A tryptophan, with its broad double ring, is the most distinctive residue at this site, a patch of helices and loops where nonpolar side chains lie among charged and polar ones. The target is a bacterial bifunctional deaminase-reductase C-terminal domain-containing protein from an unclassified Mesorhizobium, and the sequence shown may be just one domain of it. All structures and outcomes here are model predictions, untested by experiment.

The target sequence is: MTVTLWMAVSLNGMSAREDQSEDFLSKTDWEMFLELVRACEGVIWGRVTHQLFEQSVRSHFAELPIIVVTQNSTLSTKPGSIRASSPQEAVALLTRPGSNRILLAGGSQLNAAFAREGLIDEVILAIEPVVVAKGIPMVAPNAPDLRLSLVGVEDSRSPTLRLHYRVLKS

The binder, a 75-residue miniprotein, starts as: SEEEKKEKEELADEMYEEVSDLLKPLDLNTKRGRIKAISALKYFLQEMKELGIDDTELYKKGEKWLKAVEEQENQ

Here is the predicted structure of the unmutated complex.
Amino acid sequence: MTVTLWMAVSLNGMSAREDQSEDFLSKTDWEMFLELVRACEGVIWGRVTHQLFEQSVRSHFAELPIIVVTQNSTLSTKPGSIRASSPQEAVALLTRPGSNRILLAGGSQLNAAFAREGLIDEVILAIEPVVVAKGIPMVAPNAPDLRLSLVGVEDSRSPTLRLHYRVLKS
Amino acid sequence: SEEEKKEKEELADEMYEEVSDLLKPLDLNTKRGRIKAISALKYFLQEMKELGIDDTELYKKGEKWLKAVEEQENQ
């Protein structure tokens, strides 16, 4: 079982502007995301990401397992979406014999929580050709460093670059 | 009961404020912003319906908001 962090970010690693706008993100990074989702056993994300993206993702993948990590016990979940209270619980809900990849897709605080627990095995980024000087980093700054080994680079869908890294376990 | 009605209105108010805050940073002059707003509004309206608060004025206001954004997207 592989937990893959996916984020679309600016060249300097911002997933949104300070005001949470994402005007610099592209159709290309969305297409890359959908391709990854199609190859995964399910998606893990936080409450805000779920509220913004569930309907759009569900329109492409009606039966996709989605795990929403939140402490909000009153959160109503729709069919195919399950609440988890921790990163470990979220991974356990998607783990089964023969499963290959689980996609972690943010937000920033949840990515940091997964990093603190040592649960991220790979990082795949869409890099948009913009520097966002003031923004929300892809991983909140209360997380440990992740040391990475390059697996691959895709530059065939210019101007958006796709990077694939494996996380080095110490 | 009057207590149940008050609890429904309080929950609807909290959820409506939450979706309003979520939509605040979205640029509705862009297609990406409108699609995200539509997705979020549909999510919250469905959630309110599942919680049995779809008979509130704030739910109806949310439906009007969704329709307005959908009409803007179709122009």

The binder presents two helices and the loop between them. E18 and L22 in its first helix meet the target's R47, Q51 and L52, while P25 in its loop lies against the target's Q20. Its second helix runs from the target's L25 and D29, past L52 and F53, to K78. Each step makes one or two mutations in the best design so far and is compared with that design.

What happens when R32, early in the binder's second helix, is shortened to serine by R32S? The mutation is expected to reduce affinity. The arginine lies along the target's L25 and forms a salt bridge with its D29, whereas the serine variant cannot be placed on the target with confidence. Serine has neither the reach nor the positive charge to serve both partners, which probably explains the loss. The starting design stays in place.

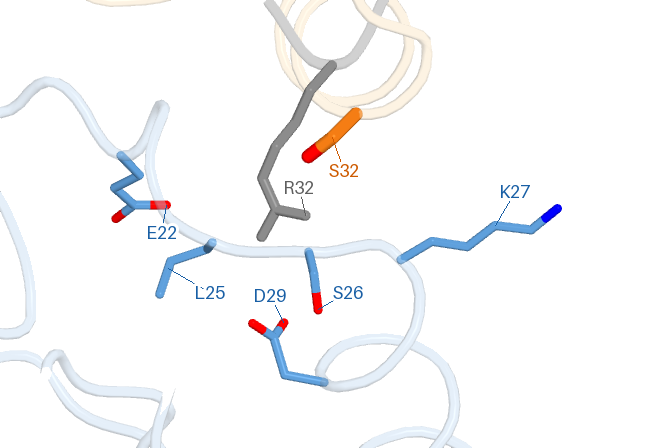
R32S is shown near the target's E22, L25, S26, K27 and D29, with the old side chain in gray, the new one in orange and the target's residues in blue. These views use one predicted model apiece and draw its polar contacts as dashes; the text goes by what most predictions agree on, which may be fewer bonds.

One turn along the same helix, how does K36Q fare? It is strongly favored by the calculation. The lysine forms a salt bridge with the target's E22 and rests against its L52 and F53. Glutamine keeps those nonpolar contacts and meets E22 with a hydrogen bond instead. The binder's R32 also comes up against that glutamate, and its P25 gains contact with the target's D19 and S21. A plausible reading is that a neutral amide is easier than a charge to shelter beside leucine and phenylalanine, while still giving the glutamate a partner. K36Q is carried forward.

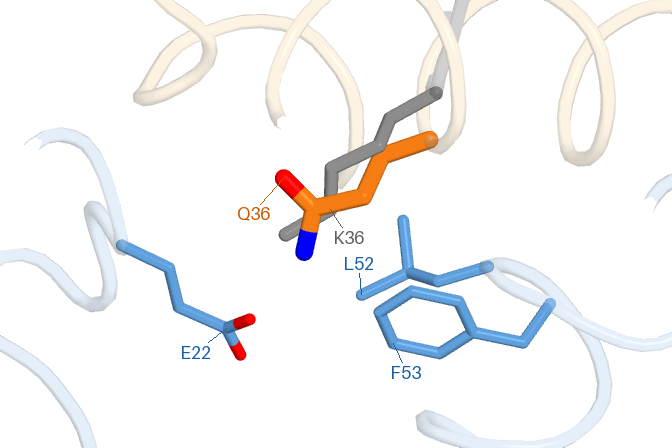
K36Q is shown with the target's E22, L52 and F53.

What follows from P25K in the binder's loop together with I35L in its second helix? The pair is expected to reduce affinity sharply and is dropped. Beforehand, the proline fits against the target's D19, Q20 and S21, and the isoleucine touches the target's W30 and F53, with a backbone hydrogen bond to S56. Afterward, no reliable binding arrangement emerges. Proline restricts the backbone, so lysine may loosen the loop, but this step alone cannot divide the blame.

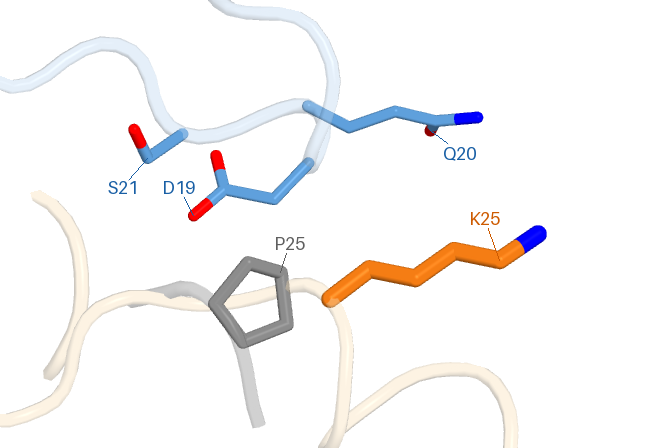
P25K is shown beside the target's D19, Q20 and S21.

And if P25K is paired with K8L, in the binder's first helix? This combination is heavily disfavored by the calculation and is discarded. K8 has no lasting contact with the target, so the only direct contacts at stake are the proline's, with the target's D19 through S21. The position of the binder again becomes uncertain. The shared mutation makes P25K the likely cause in both steps, although it is never tested alone.

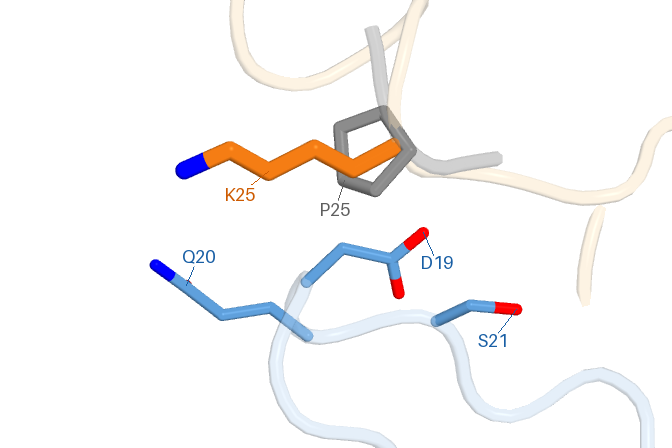
P25K is shown with the target's D19, Q20 and S21, the variant being laid onto the earlier design's pose.

What do D27N in the binder's loop and K31F at the start of its second helix do together? They are expected to enhance affinity. The aspartate sits close to the target's D23, one negative charge beside another, and asparagine touches that residue without the repulsion. The lysine only grazes the target's K27, whereas phenylalanine settles against both K27 and the tryptophan, W30. An aromatic ring suits a lysine's hydrocarbon stem and a tryptophan's flat surface. Either mutation could supply the gain, which comes even though the binder's P25 loses the target's S21 and its I35 loses the target's F53. Both join the best design so far.

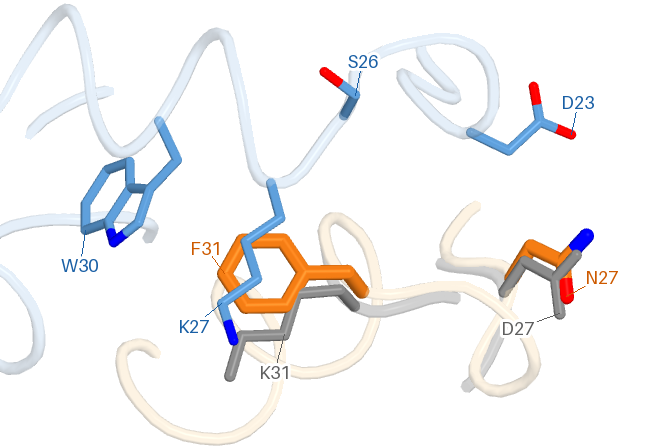
K31F and D27N are shown with the target's D23, S26, K27 and W30.

Does moving the branch point of a side chain matter, as L22I does in the binder's first helix? Predicted affinity is essentially unchanged. Isoleucine keeps the leucine's contacts with the target's Q51 and L52 and adds V48. Elsewhere, the binder's L26, S39 and Q46 pick up contacts with the target's L52, S56 and Q55, respectively. These additions bring no clear benefit, and the patch seems to accept either aliphatic shape. Leucine stays.

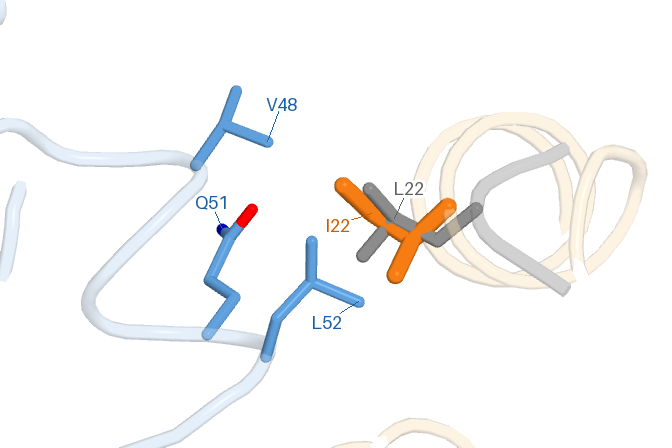
L22I is shown against the target's V48, Q51 and L52.

How does the design respond to T30D and F31K, where the binder's loop enters its second helix? A large drop in affinity is expected. The threonine touches the target's D23 and the phenylalanine lies against its K27 and W30, but neither replacement holds a lasting contact. The binder's R32, I35 and Q36 also lose interactions with the target's F53, S56 and L52, respectively. Each mutation brings a charge near a like charge on the target, aspartate toward D23 and lysine toward K27, so both are plausible causes. Neither is kept.

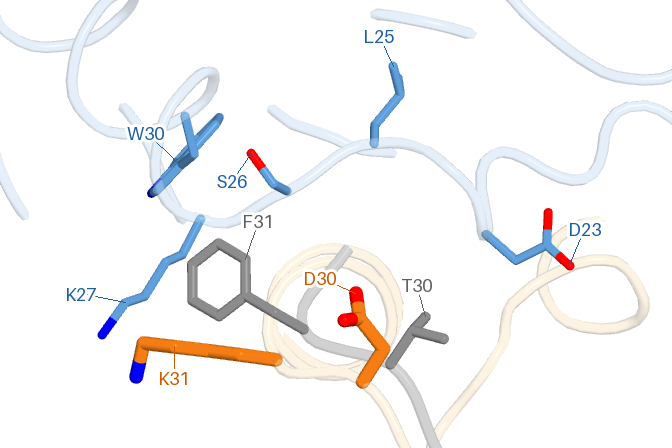
F31K and T30D are shown with the target's D23, L25, S26, K27 and W30.

Farther down the binder's second helix, what is the effect of Y43F with Q46I? The calculation is about indifferent to the pair. Phenylalanine rests on the target's H50 and Q51 just as tyrosine does, which suggests that the ring matters more than the hydroxyl. Isoleucine makes fuller contact with the target's K78 than the glutamine does, with no evident reward. The best design so far is unchanged.

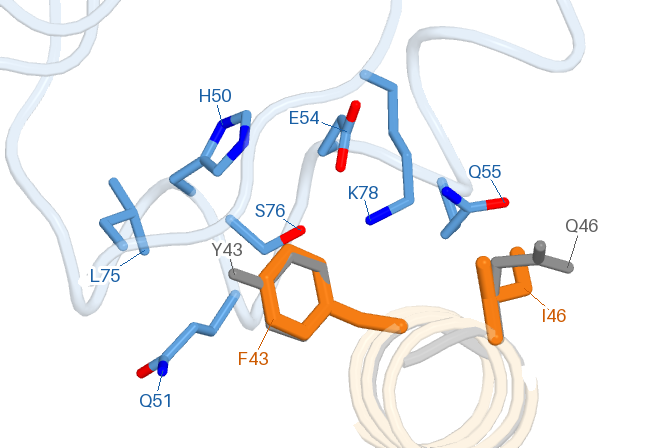
Y43F and Q46I are shown with the target's H50, Q51, E54, Q55, L75, S76 and K78.

What if the binder takes L22Y in its first helix and Y43Q in its second? The calculation strongly disfavors the result. Both original residues touch the target's Q51, with the leucine also meeting L52 and the tyrosine H50, and the variant has no dependable placement. A bulky ring may crowd position 22, while glutamine removes the flat surface at position 43. Their separate effects are unresolved, and both are dropped.

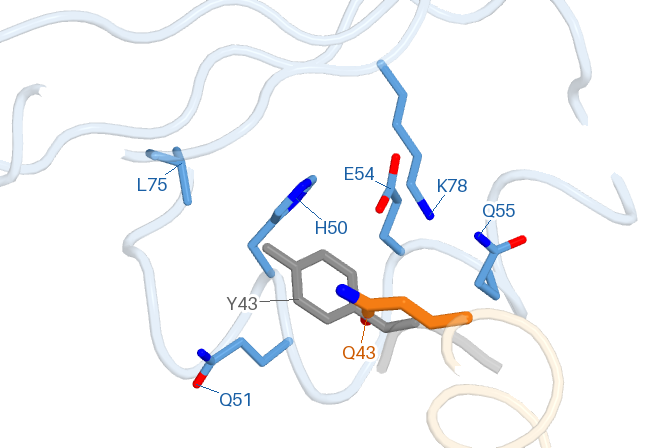
Y43Q is shown near the target's H50, Q51, E54, Q55, L75 and K78.

What comes of S39L, in the middle of the binder's second helix? This single mutation is expected to reduce affinity greatly. The serine touches the target's F53 and hydrogen-bonds to the target's backbone along the stretch from L52 to S56. With leucine, the model no longer settles on a credible complex. A small hydroxyl can approach backbone atoms closely, whereas a leucine side chain cannot form those bonds and probably does not fit. Serine is retained.

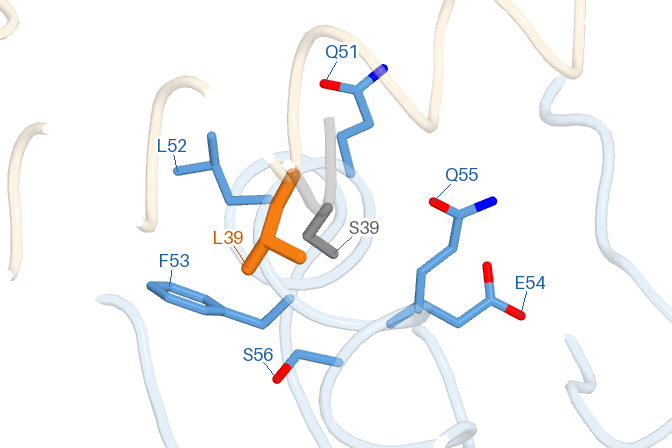
S39L is shown with the target's Q51, L52, F53, E54, Q55 and S56.

How does a larger ring behave, with Y43W in the binder's second helix? It is disfavored by the calculation. Tryptophan keeps the tyrosine's contact with the target's Q51 but loses H50. The neighbors adjust: the binder's A40 gains a backbone hydrogen bond to the target's Q51 while its F44 loses touch with that residue, and its S39 trades a hydrogen bond to the target's S56 for contact with L52. The double ring appears to shift the helix into a poorer fit, so tyrosine stays.

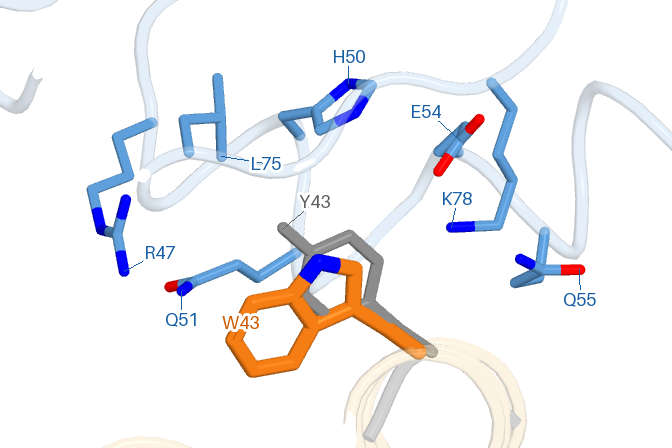
Y43W is shown with the target's R47, H50, Q51, E54, Q55, L75 and K78.

What about Y43Q combined with E50V, near the end of the same helix? Affinity is expected to fall, and the pair is set aside. Glutamine, like tryptophan, keeps the target's Q51 and loses H50. The binder's F44 again leaves Q51, and its S39 gives up hydrogen bonds to the backbone of the target's L52 and S56, despite some new contacts nearby. Neither glutamate nor valine at position 50 engages the target consistently, so Y43Q is the likelier cause. The loss is smaller than when Y43Q accompanies L22Y, hinting that L22Y carries a cost of its own.

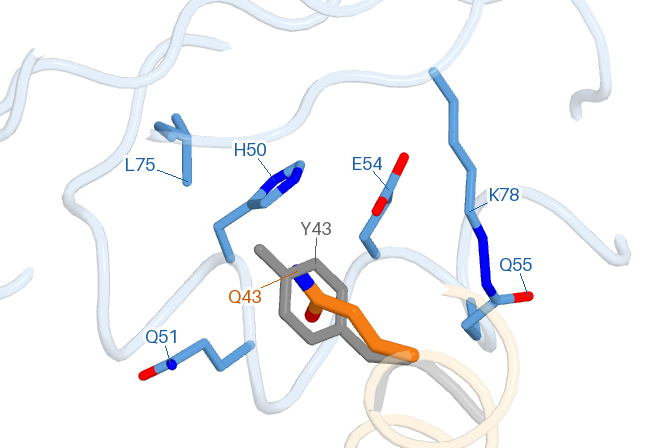
Y43Q is shown with the target's H50, Q51, E54, Q55, L75 and K78.

What does E50Y do alone at that end of the binder's helix? It leaves expected affinity about where it was. The glutamate has no stable partner, and the tyrosine merely brushes the target's T77. The binder's Q46 gains hydrogen bonds to the target's Q55 and K78, but these may be too exposed to water to count for much. The mutation is not adopted.

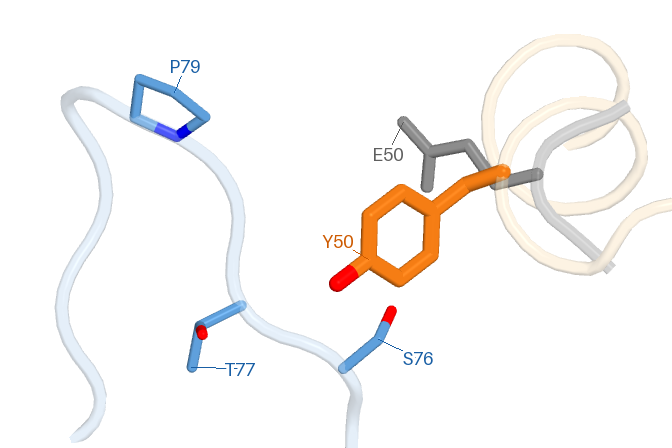
E50Y is shown near the target's S76, T77 and P79.

What happens when two charges enter the binder's second helix, through Q36K and Y43D? The pair is strongly disfavored by the calculation and is not kept. Lysine restores the salt bridge with the target's E22 and still touches L52 and F53, but it reverses a mutation that was a large predicted gain on its own. Aspartate abandons the tyrosine's contacts with the target's H50 and Q51, pairing with K78 at the price of sitting near the negative E54. Among other losses, the binder's E18 no longer bridges to the target's R47. Both mutations may contribute, and the new salt bridges do not compensate.

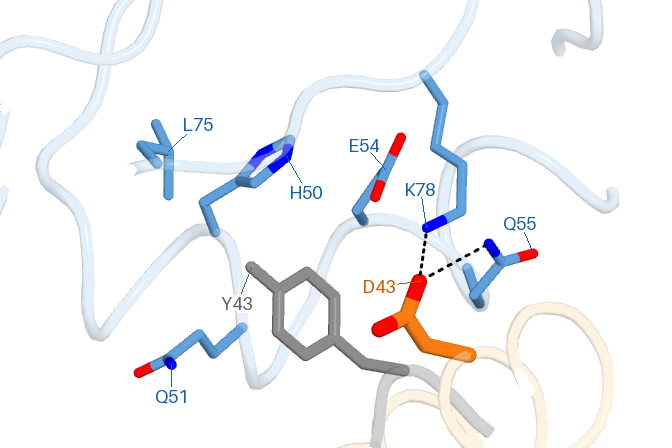
Y43D is shown with the target's H50, Q51, E54, Q55, L75 and K78.

Back in the binder's first helix, how does L22H compare? It is expected to reduce affinity. Histidine keeps the leucine's contacts with the target's Q51 and L52 and adds a hydrogen bond to Q51, but the binder's F44 loses contact with that glutamine. A flat, polar ring is probably a poorer match for this partly nonpolar patch than leucine or isoleucine, even with the extra bond. Leucine remains.

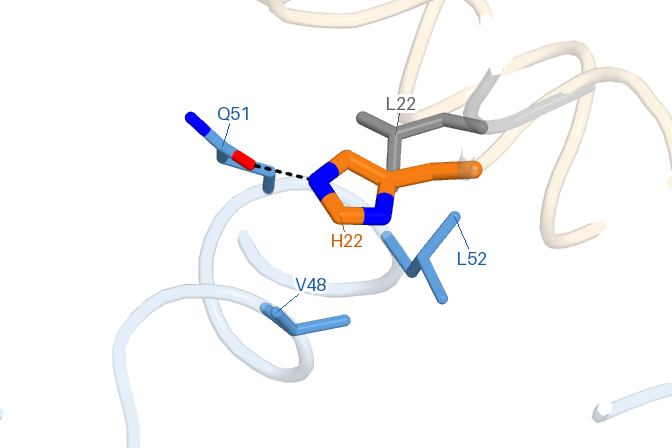
L22H is shown beside the target's V48, Q51 and L52.

What results from E18P in the binder's first helix with I35Q in its second? The calculation sees little difference. Proline gives up the glutamate's salt bridge with the target's R47 and its hydrogen bond to Q51. Glutamine still touches the target's W30 but lacks the isoleucine's backbone hydrogen bond to S56, and the binder's P25 and S39 lose some interactions too. The contacts do not explain why so much can go at so little cost. The E18 salt bridge may be dispensable, but neither mutation is carried forward.

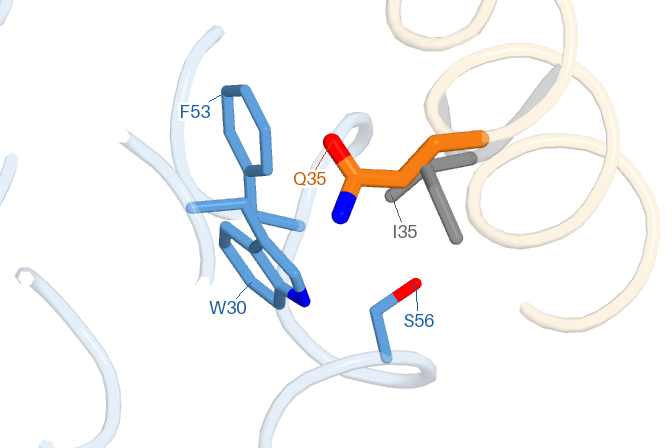
I35Q is shown with the target's W30, F53 and S56.

How do I35L and E50D, both in the binder's second helix, fare together? They are favored by the calculation. Isoleucine touches the target's W30 and has a backbone hydrogen bond to S56, whereas leucine, without that bond, fits against W30, F53 and S56 together. Aspartate forms a salt bridge with the target's K78 that the longer glutamate does not hold. The binder's S39 loses its hydrogen bonds to the backbone of the target's F53 and E54. Better nonpolar fit and the new charge pair could each account for the gain, and the result further implicates P25K in the earlier loss alongside I35L. Both mutations enter the best design so far.

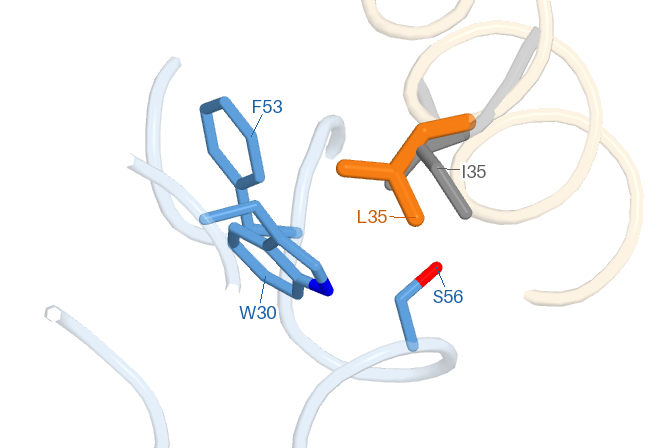
I35L is shown with the target's W30, F53 and S56.

What is the effect of trimming two side chains in that helix with F31V and K42G? Affinity is expected to drop steeply, so neither is kept. The phenylalanine now spans the target's S26, K27 and W30, and valine keeps no consistent hold on any of them. The lysine lies along the target's Q55, which glycine scarcely reaches, and the hydrogen bonds of the binder's S39 shift. Valine is nonpolar but probably too short, while glycine may also destabilize the helix, so the loss cannot be assigned to one mutation.

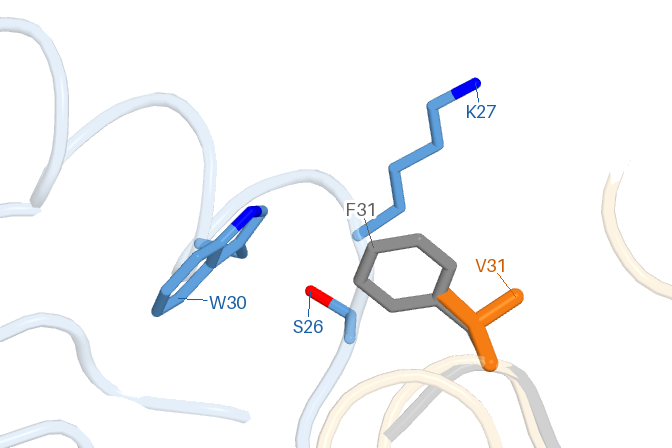
F31V is shown near the target's S26, K27 and W30.

The best design overall carries D27N, K31F, I35L, Q36 in place of K36, and E50D. It is strongly favored over the start by the calculation, and its interface is predicted with confidence.

Its sequence is: SEEEKKEKEELADEMYEEVSDLLKPLNLNTFRGRLQAISALKYFLQEMKDLGIDDTELYKKGEKWLKAVEEQENQ

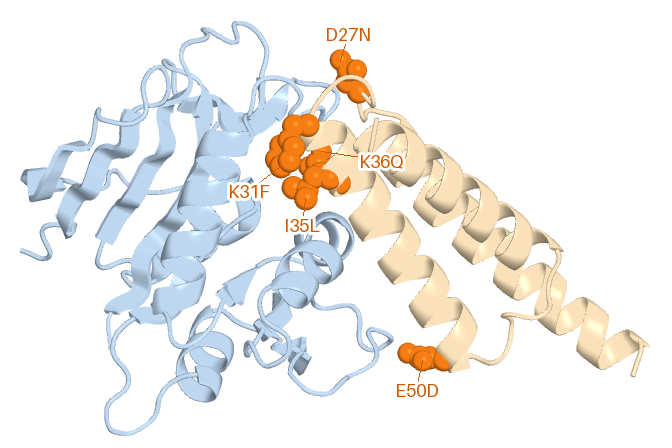
The whole final complex is shown with the target in pale blue, the binder in pale orange and the side chains that differ from the start as orange spheres.

For this target, the predictions favor an interface carried mainly by the binder's second helix. The clearest evidence comes from single mutations. Binder position 39 suits a small serine that bonds to the target's backbone, position 36 a neutral glutamine beside the target's E22, L52 and F53, and position 32 a long arginine, which in the final design bridges to the target's E22 and D29. Position 43 suits tyrosine or phenylalanine against the target's H50 and Q51, and position 22 leucine or isoleucine against its Q51 and L52.

Paired mutations suggest, less firmly, that the binder does best with phenylalanine at 31 and leucine at 35 against the target's W30, proline at 25, neutral residues at 27 and 30 beside the target's D23, and aspartate at 50 facing its K78. The predictions argue against bulk at 39, a short side chain at 32, lysine at 36 or 25, a polar ring at 22, and losing or enlarging the ring at 43. They also argue against placing like charges near the target's D23, K27 or E54, and against counting on an extra salt bridge or hydrogen bond to make up for a poorer fit.